# A nanobody against a bacterial archease domain

The target is a bacterial archease domain-containing protein, with this sequence: MRYRFLEDIAIADVAFEAEGKTLTELFLNAALALTNTMAKDLNSVEQKVVKNIQLEADNAETLLYGFLQELVFYKDAELLLFSRYDIDIREEKGKWRIQANIHGEELNQEKHQLVADVKAVSLHNFKVLKTAEGWRAEVILDV

The binder is a nanobody, which starts as: DVQLQASGGGSVQAGGSLRLSCVASQNILNFEYMGWYRQVPGSQRERVALINPLYTAYAGSVEGRFTISRDNAKNSIYLQMNNLKPEDSAVYYCRAIGDRDYWGQGTQVTVSS

Predicted starting complex, target first:
Amino acid sequence: MRYRFLEDIAIADVAFEAEGKTLTELFLNAALALTNTMAKDLNSVEQKVVKNIQLEADNAETLLYGFLQELVFYKDAELLLFSRYDIDIREEKGKWRIQANIHGEELNQEKHQLVADVKAVSLHNFKVLKTAEGWRAEVILDV
Amino acid sequence: DVQLQASGGGSVQAGGSLRLSCVASQNILNFEYMGWYRQVPGSQRERVALINPLYTAYAGSVEGRFTISRDNAKNSIYLQMNNLKPEDSAVYYCRAIGDRDYWGQGTQVTVSS
């Protein structure tokens, strides 16, 4: 997994940096980081239900922001955590689209060892950068 | 208090189109986001589409057939529904989230074979 938590960025918030050789890999690693913020035992999240996510945005940065916000939406609305992400990202005529099938299950305090509740993805200092090795994102989560 | 008025429902044959409108009683820029939900009798409301200034999102069941849009000058959002199927038949509700969660009155969409 290509992400790490940043310990000195924010008081009362969680920050992480994620990487990917492709944009799809970056989105996957960022989604895993978000889930691992809430669930200490990421491997305990079984793939019992599937949700389909489709988003459209003007750039890759806003697309990642929206995708992570959809994960928070399903956690709040349906009490779901996810552990598998089948992601398709494309750019056509200046529009960026993601279609993803996300697999998970109802959250459970003991099973998943829940340690935090992500209330929102912050726009503050949210970044997606193309690098020589691929892609990098810097994300702050409101907990 | 905020009022949301949904309209544009009706009956169409499968393959047809409808456009739903939702007019808010205040400036829609004050909302975090707005969206369309639908409900068939005996089921929970399903989110169909959402819009905010940054992105739009759609339910997998409506992939490529529906388009949400907004007109800030008219304090309105719209749902263009193309290639309608009988399973799209439902009551459609407009929703807005700001300081509170606001729901419009439903508008019935009926798609016949």

Residues are numbered sequentially along each chain, not by an antibody scheme. All structures and effects on binding here are computed, and none is measured.

The site on the target combines a strand (N52 and Q54 to A57), a helical face (T62, Y65, G66, Q69, E70, F73) and the loop residues D58 and L123. The binder meets it mainly with CDR2. Binder T56 and Y58 form backbone hydrogen bonds with target E56 and Q54, while binder L54, Y55 and A57 lie against the helix and strand. From the framework, R47 forms a salt bridge with target E70 and rests on F73, and binder E63 contacts target Q54 and Q99.

Each trial is compared with the parent sequence, the best design so far. Swaps always refer to the binder.

## CDR2 along the target's strand and helix

Trial 1 makes the swap L50Y, and predicted affinity falls sharply. The leucine only grazes target E70, yet with tyrosine the binder has no reliable placement. There may be too little room for a ring.

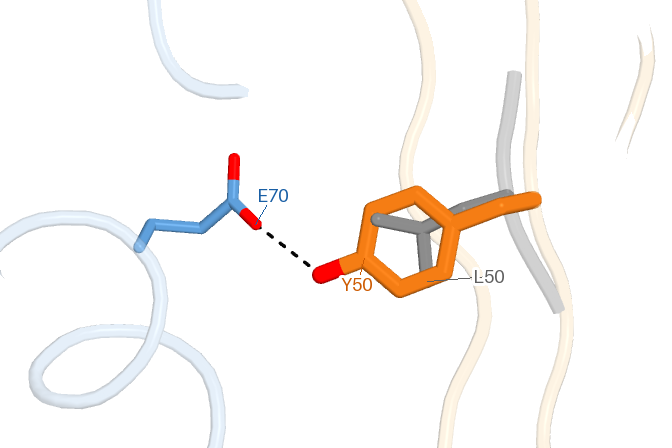
L50Y near target E70, with the old side chain gray, the new one orange and target residues blue. Each close-up shows one of several predicted models, with close polar atoms joined by dashes; a bond that most other predictions lack is treated as absent in the text.

Trial 2 combines Y55M, A57L and Y58S, and ranks far worse. In the parent sequence, Y55 lies against target L55, A57, Y65 and G66, binder A57 touches target L55, and Y58 pairs with the backbone of target Q54. The variant cannot be placed confidently, and no single swap can be blamed.

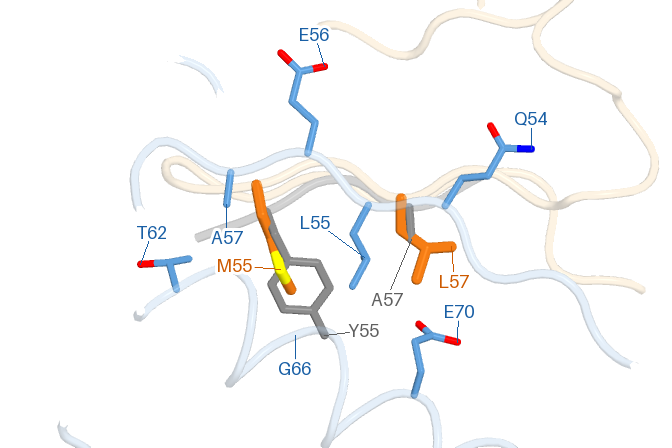
Y55M and A57L with target Q54 to A57, T62, G66 and E70.

Trial 3, T56V, leaves predicted affinity about level, so the parent sequence stays. Valine keeps the backbone hydrogen bond to target E56 and adds some packing against it. The threonine hydroxyl appears dispensable, as expected for a bond between main chains.

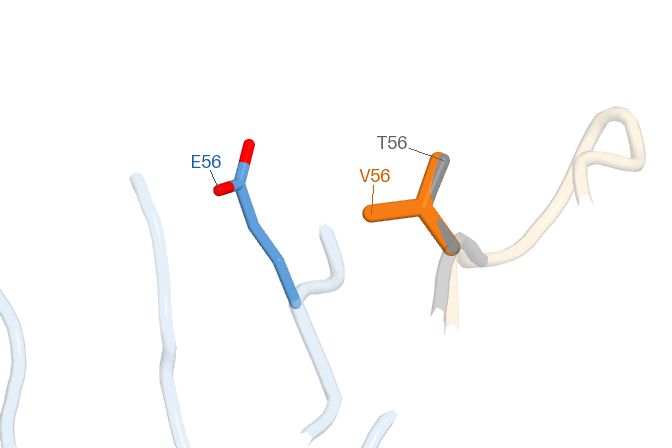
T56V beside target E56.

Trial 4 tests A57L alone, and the modelled interface deteriorates badly. Alanine's methyl group sits against target L55, whereas leucine leaves the pose uncertain. A larger side chain probably pushes the paired backbones apart, which could be enough to explain trial 2.

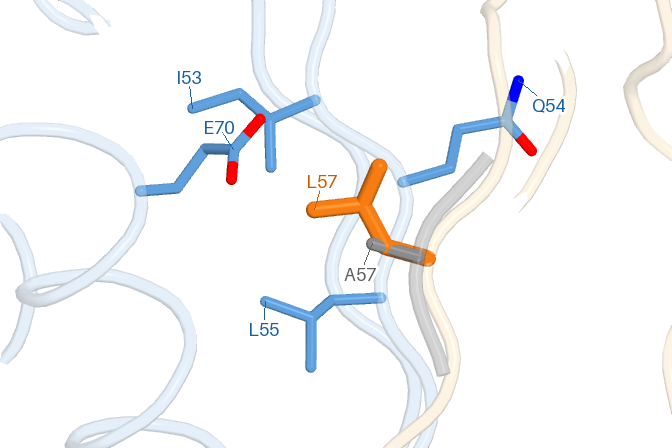
A57L with target I53, Q54, L55 and E70.

## The T62, Y65 and L123 patch, and CDR3

Trial 5, L54K, brings a large predicted loss. Binder L54 nestles against target T62, Y65 and L123, and with lysine no dependable complex emerges. This largely nonpolar patch likely offers a charged group little in return for shedding its water.

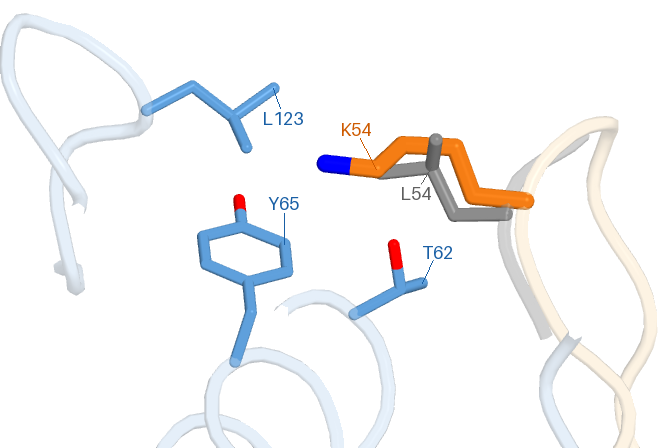
L54K, laid onto the earlier design's pose, with target T62, Y65 and L123.

With L54Y and T56I in trial 6, the modelled interface improves. Tyrosine meets the same target residues as leucine, T62, Y65 and L123, with a broader surface. Isoleucine keeps the backbone bond to target E56 and also leans on that residue. The similar T56V was neutral, which hints at the tyrosine, but neither swap is isolated. Both enter the parent sequence.

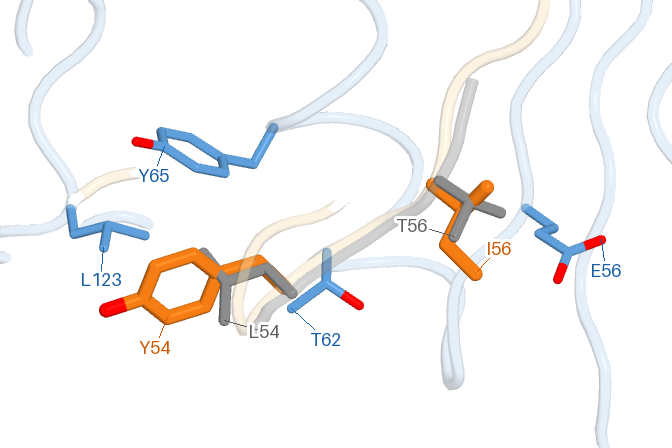
L54Y and T56I with target E56, T62, Y65 and L123.

Trial 7 makes I97E in CDR3, and the design ranks about the same. Neither side chain holds a lasting contact with the target, which may be why the new charge is tolerated. The swap is not kept.

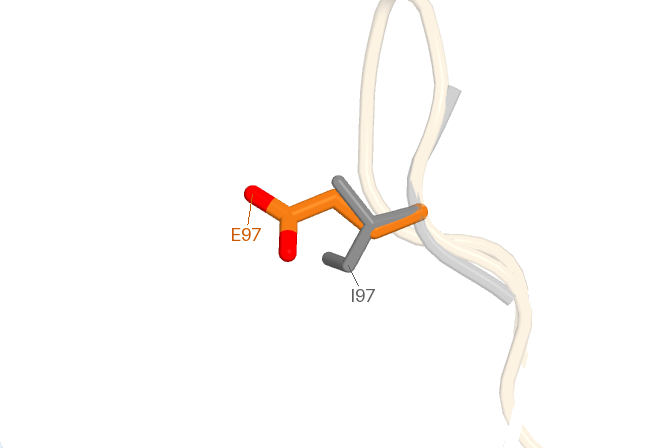
I97E, with no target residue near enough to draw.

Trial 8 brings together Y54F, Y55Q and Y58L, and is predicted to destabilize the complex severely. Packing by binder Y54 and Y55 and the backbone bond at Y58 give way to an uncertain pose. Replacing the Y55 ring with a polar amide is a plausible cause, though the effects cannot be separated.

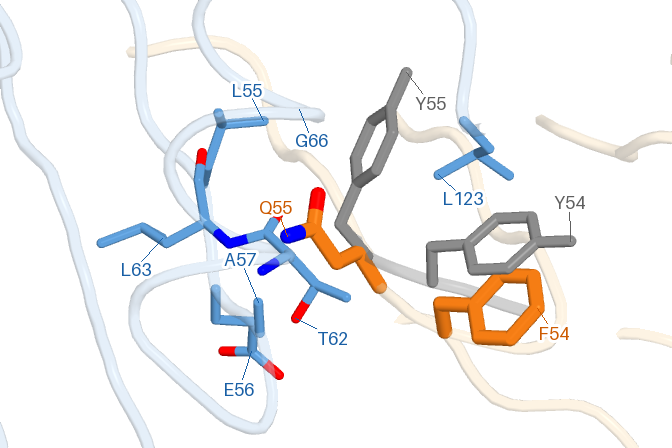
Y55Q and Y54F, laid onto the earlier design's pose, with target L55 to A57, T62, L63, G66 and L123.

In trial 9, with L50F and Y54N, predicted affinity falls steeply. Asparagine keeps target Y65 but loses T62 and L123, and phenylalanine gives up the faint contact with target E70. Binder Y55 gains contacts with target Q69 and E70, suggesting that the loop shifts. Either the smaller residue at 54 or the ring at 50 could be responsible.

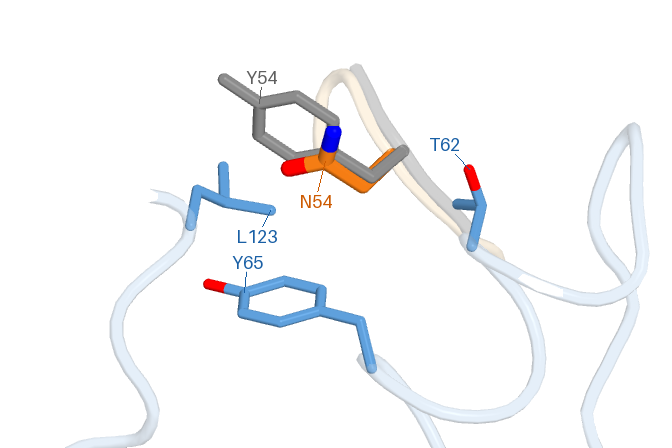
Y54N with target T62, Y65 and L123.

Trial 10 pairs L50Y with Y54R and ranks much worse. The light contact with target E70 and the packing on the patch are replaced by an unresolved pose. L50Y was already costly alone, so this says little about arginine.

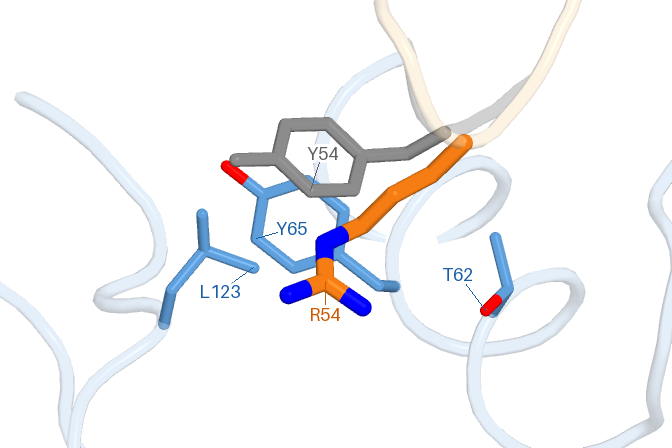
Y54R with target T62, Y65 and L123.

## The middle of CDR2, and CDR1

Trial 11, Y55L, gives a large predicted loss. The tyrosine bridges strand and helix, touching target L55, Y65 and G66, and the leucine variant finds no convincing position. Being hydrophobic seems insufficient here. A flat ring may suit the opening left by target G66, which has no side chain.

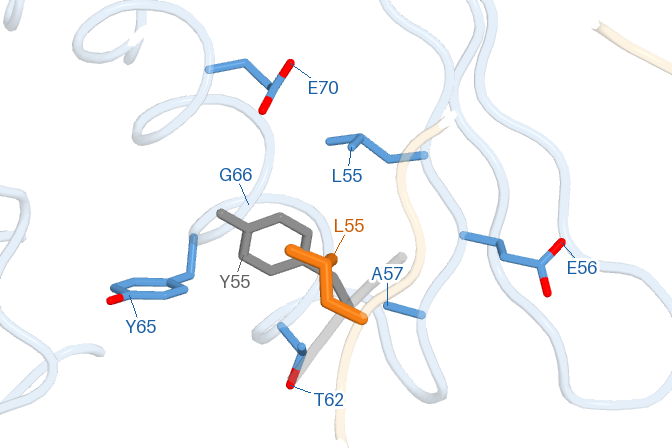
Y55L with target L55 to A57, T62, Y65, G66 and E70.

Trial 12 makes Y33N in CDR1, and predicted affinity rises. Neither residue touches the target consistently, so the contacts do not explain the gain. N33 joins the parent sequence.

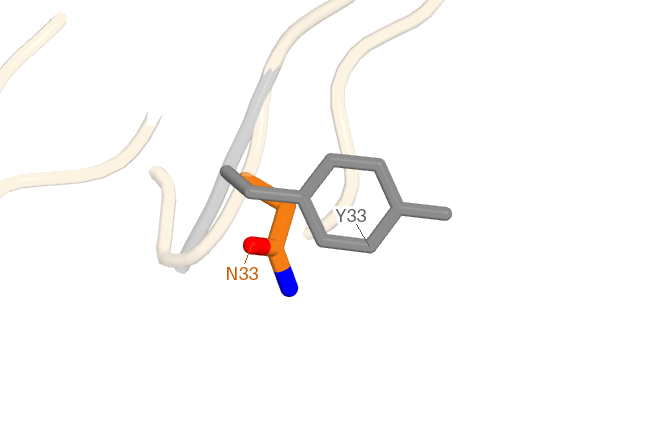
Y33N, with no target residue within drawing range.

Under Y55D, I56T and A57K in trial 13, the modelled interface deteriorates greatly. Binder Y55 had packed between strand and helix, I56 had paired with target E56, and binder A57 had brushed target Q54, L55 and E70. Now the pose is unreliable. Threonine worked at 56 in the starting design, so the new charges in close quarters are the likelier cause.

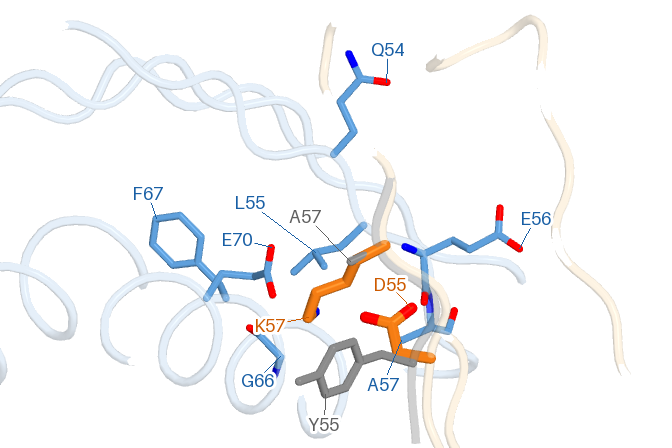
Y55D and A57K, laid onto the earlier design's pose, with target Q54 to A57, G66, F67 and E70.

Trial 14 combines Y54H, Y55F and I56Y, and ranks far below the parent sequence. Rings remain at 54 and 55, yet neither their packing nor the bond to target E56 can be confirmed. The more polar histidine, the missing hydroxyl at 55 or the bulk at 56 could each matter.

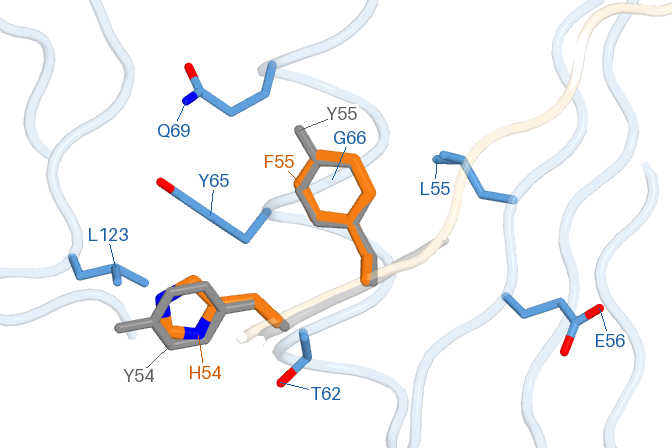
Y55F and Y54H with target L55, E56, T62, Y65, G66, Q69 and L123.

## Strand pairing, CDR3 and the neighbouring patch

Trial 15, with Y54F, I56L and Y58E, is predicted to destabilize the complex strongly. The parent sequence covers the patch and pairs with target E56 and Q54, while the variant has no trustworthy pose. Leucine and glutamate favor strands less than the residues they replace, which may loosen the pairing, but Y54F could also contribute.

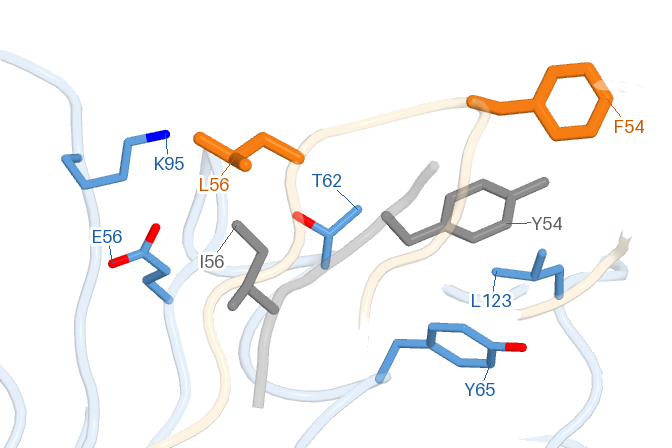
Y54F and I56L, laid onto the earlier design's pose, with target E56, T62, Y65, K95 and L123.

Trial 16 makes Y58V, I97E and R100G, for a predicted gain. Valine, a good strand former, retains the backbone bond to target Q54. Binder positions 97 and 100 have no persistent target contact before or after, and I56 stops packing against target E56. The contacts do not account for the gain, and although I97E was neutral earlier, no swap can take sole credit. All three are carried forward.

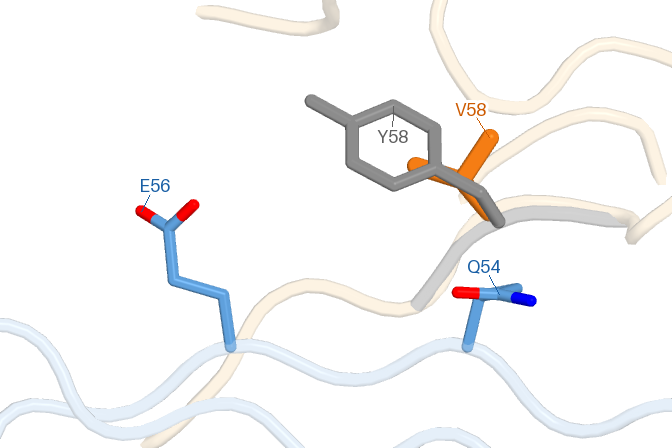
Y58V with target Q54 and E56.

Trial 17 tests Y54R alone, and predicted affinity falls a long way. Arginine still reaches target T62, Y65 and L123, so the same neighbours do not guarantee the same fit. As with lysine, a positive charge appears poorly suited to this patch.

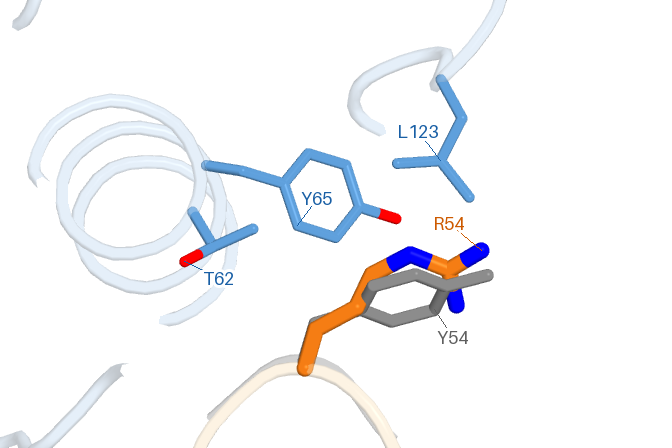
Y54R beside target T62, Y65 and L123.

## The whole interface

The best design comes from trial 16 and carries Y33N, L54Y, T56I, Y58V, I97E and R100G. It ranks far better than the start, with a confidently predicted interface.

Its sequence is: DVQLQASGGGSVQAGGSLRLSCVASQNILNFENMGWYRQVPGSQRERVALINPYYIAVAGSVEGRFTISRDNAKNSIYLQMNNLKPEDSAVYYCRAEGDGDYWGQGTQVTVSS

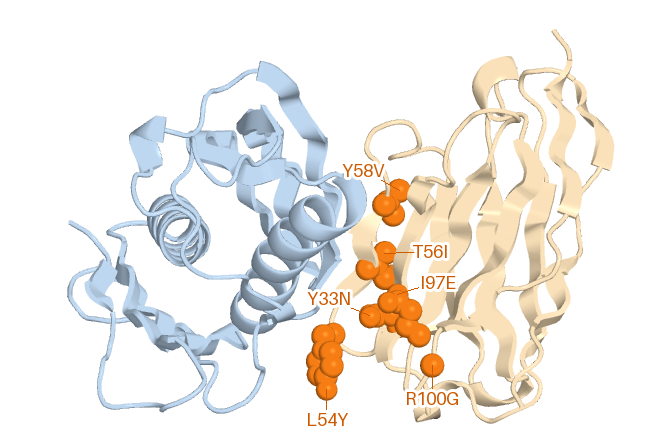
The final complex, with the target pale blue, the binder pale orange and side chains that differ from the start as orange spheres.

The predictions favor a binder whose CDR2 pairs with the target's strand while covering the adjacent helix. Position 54 favors a large, uncharged side chain against target T62, Y65 and L123, with tyrosine in the best design and leucine workable. Position 55 favors tyrosine against target L55, Y65 and G66. Positions 56 and 58 bond through their backbones to target E56 and Q54, and accept β-branched residues such as isoleucine and valine. Framework R47 (against target E70 and F73) and E63 (against target Q54) complete the interface, though neither was varied.

The predictions argue against lysine or arginine at binder position 54, replacing Y55, enlarging the binder's A57, and placing an aromatic ring at its position 50.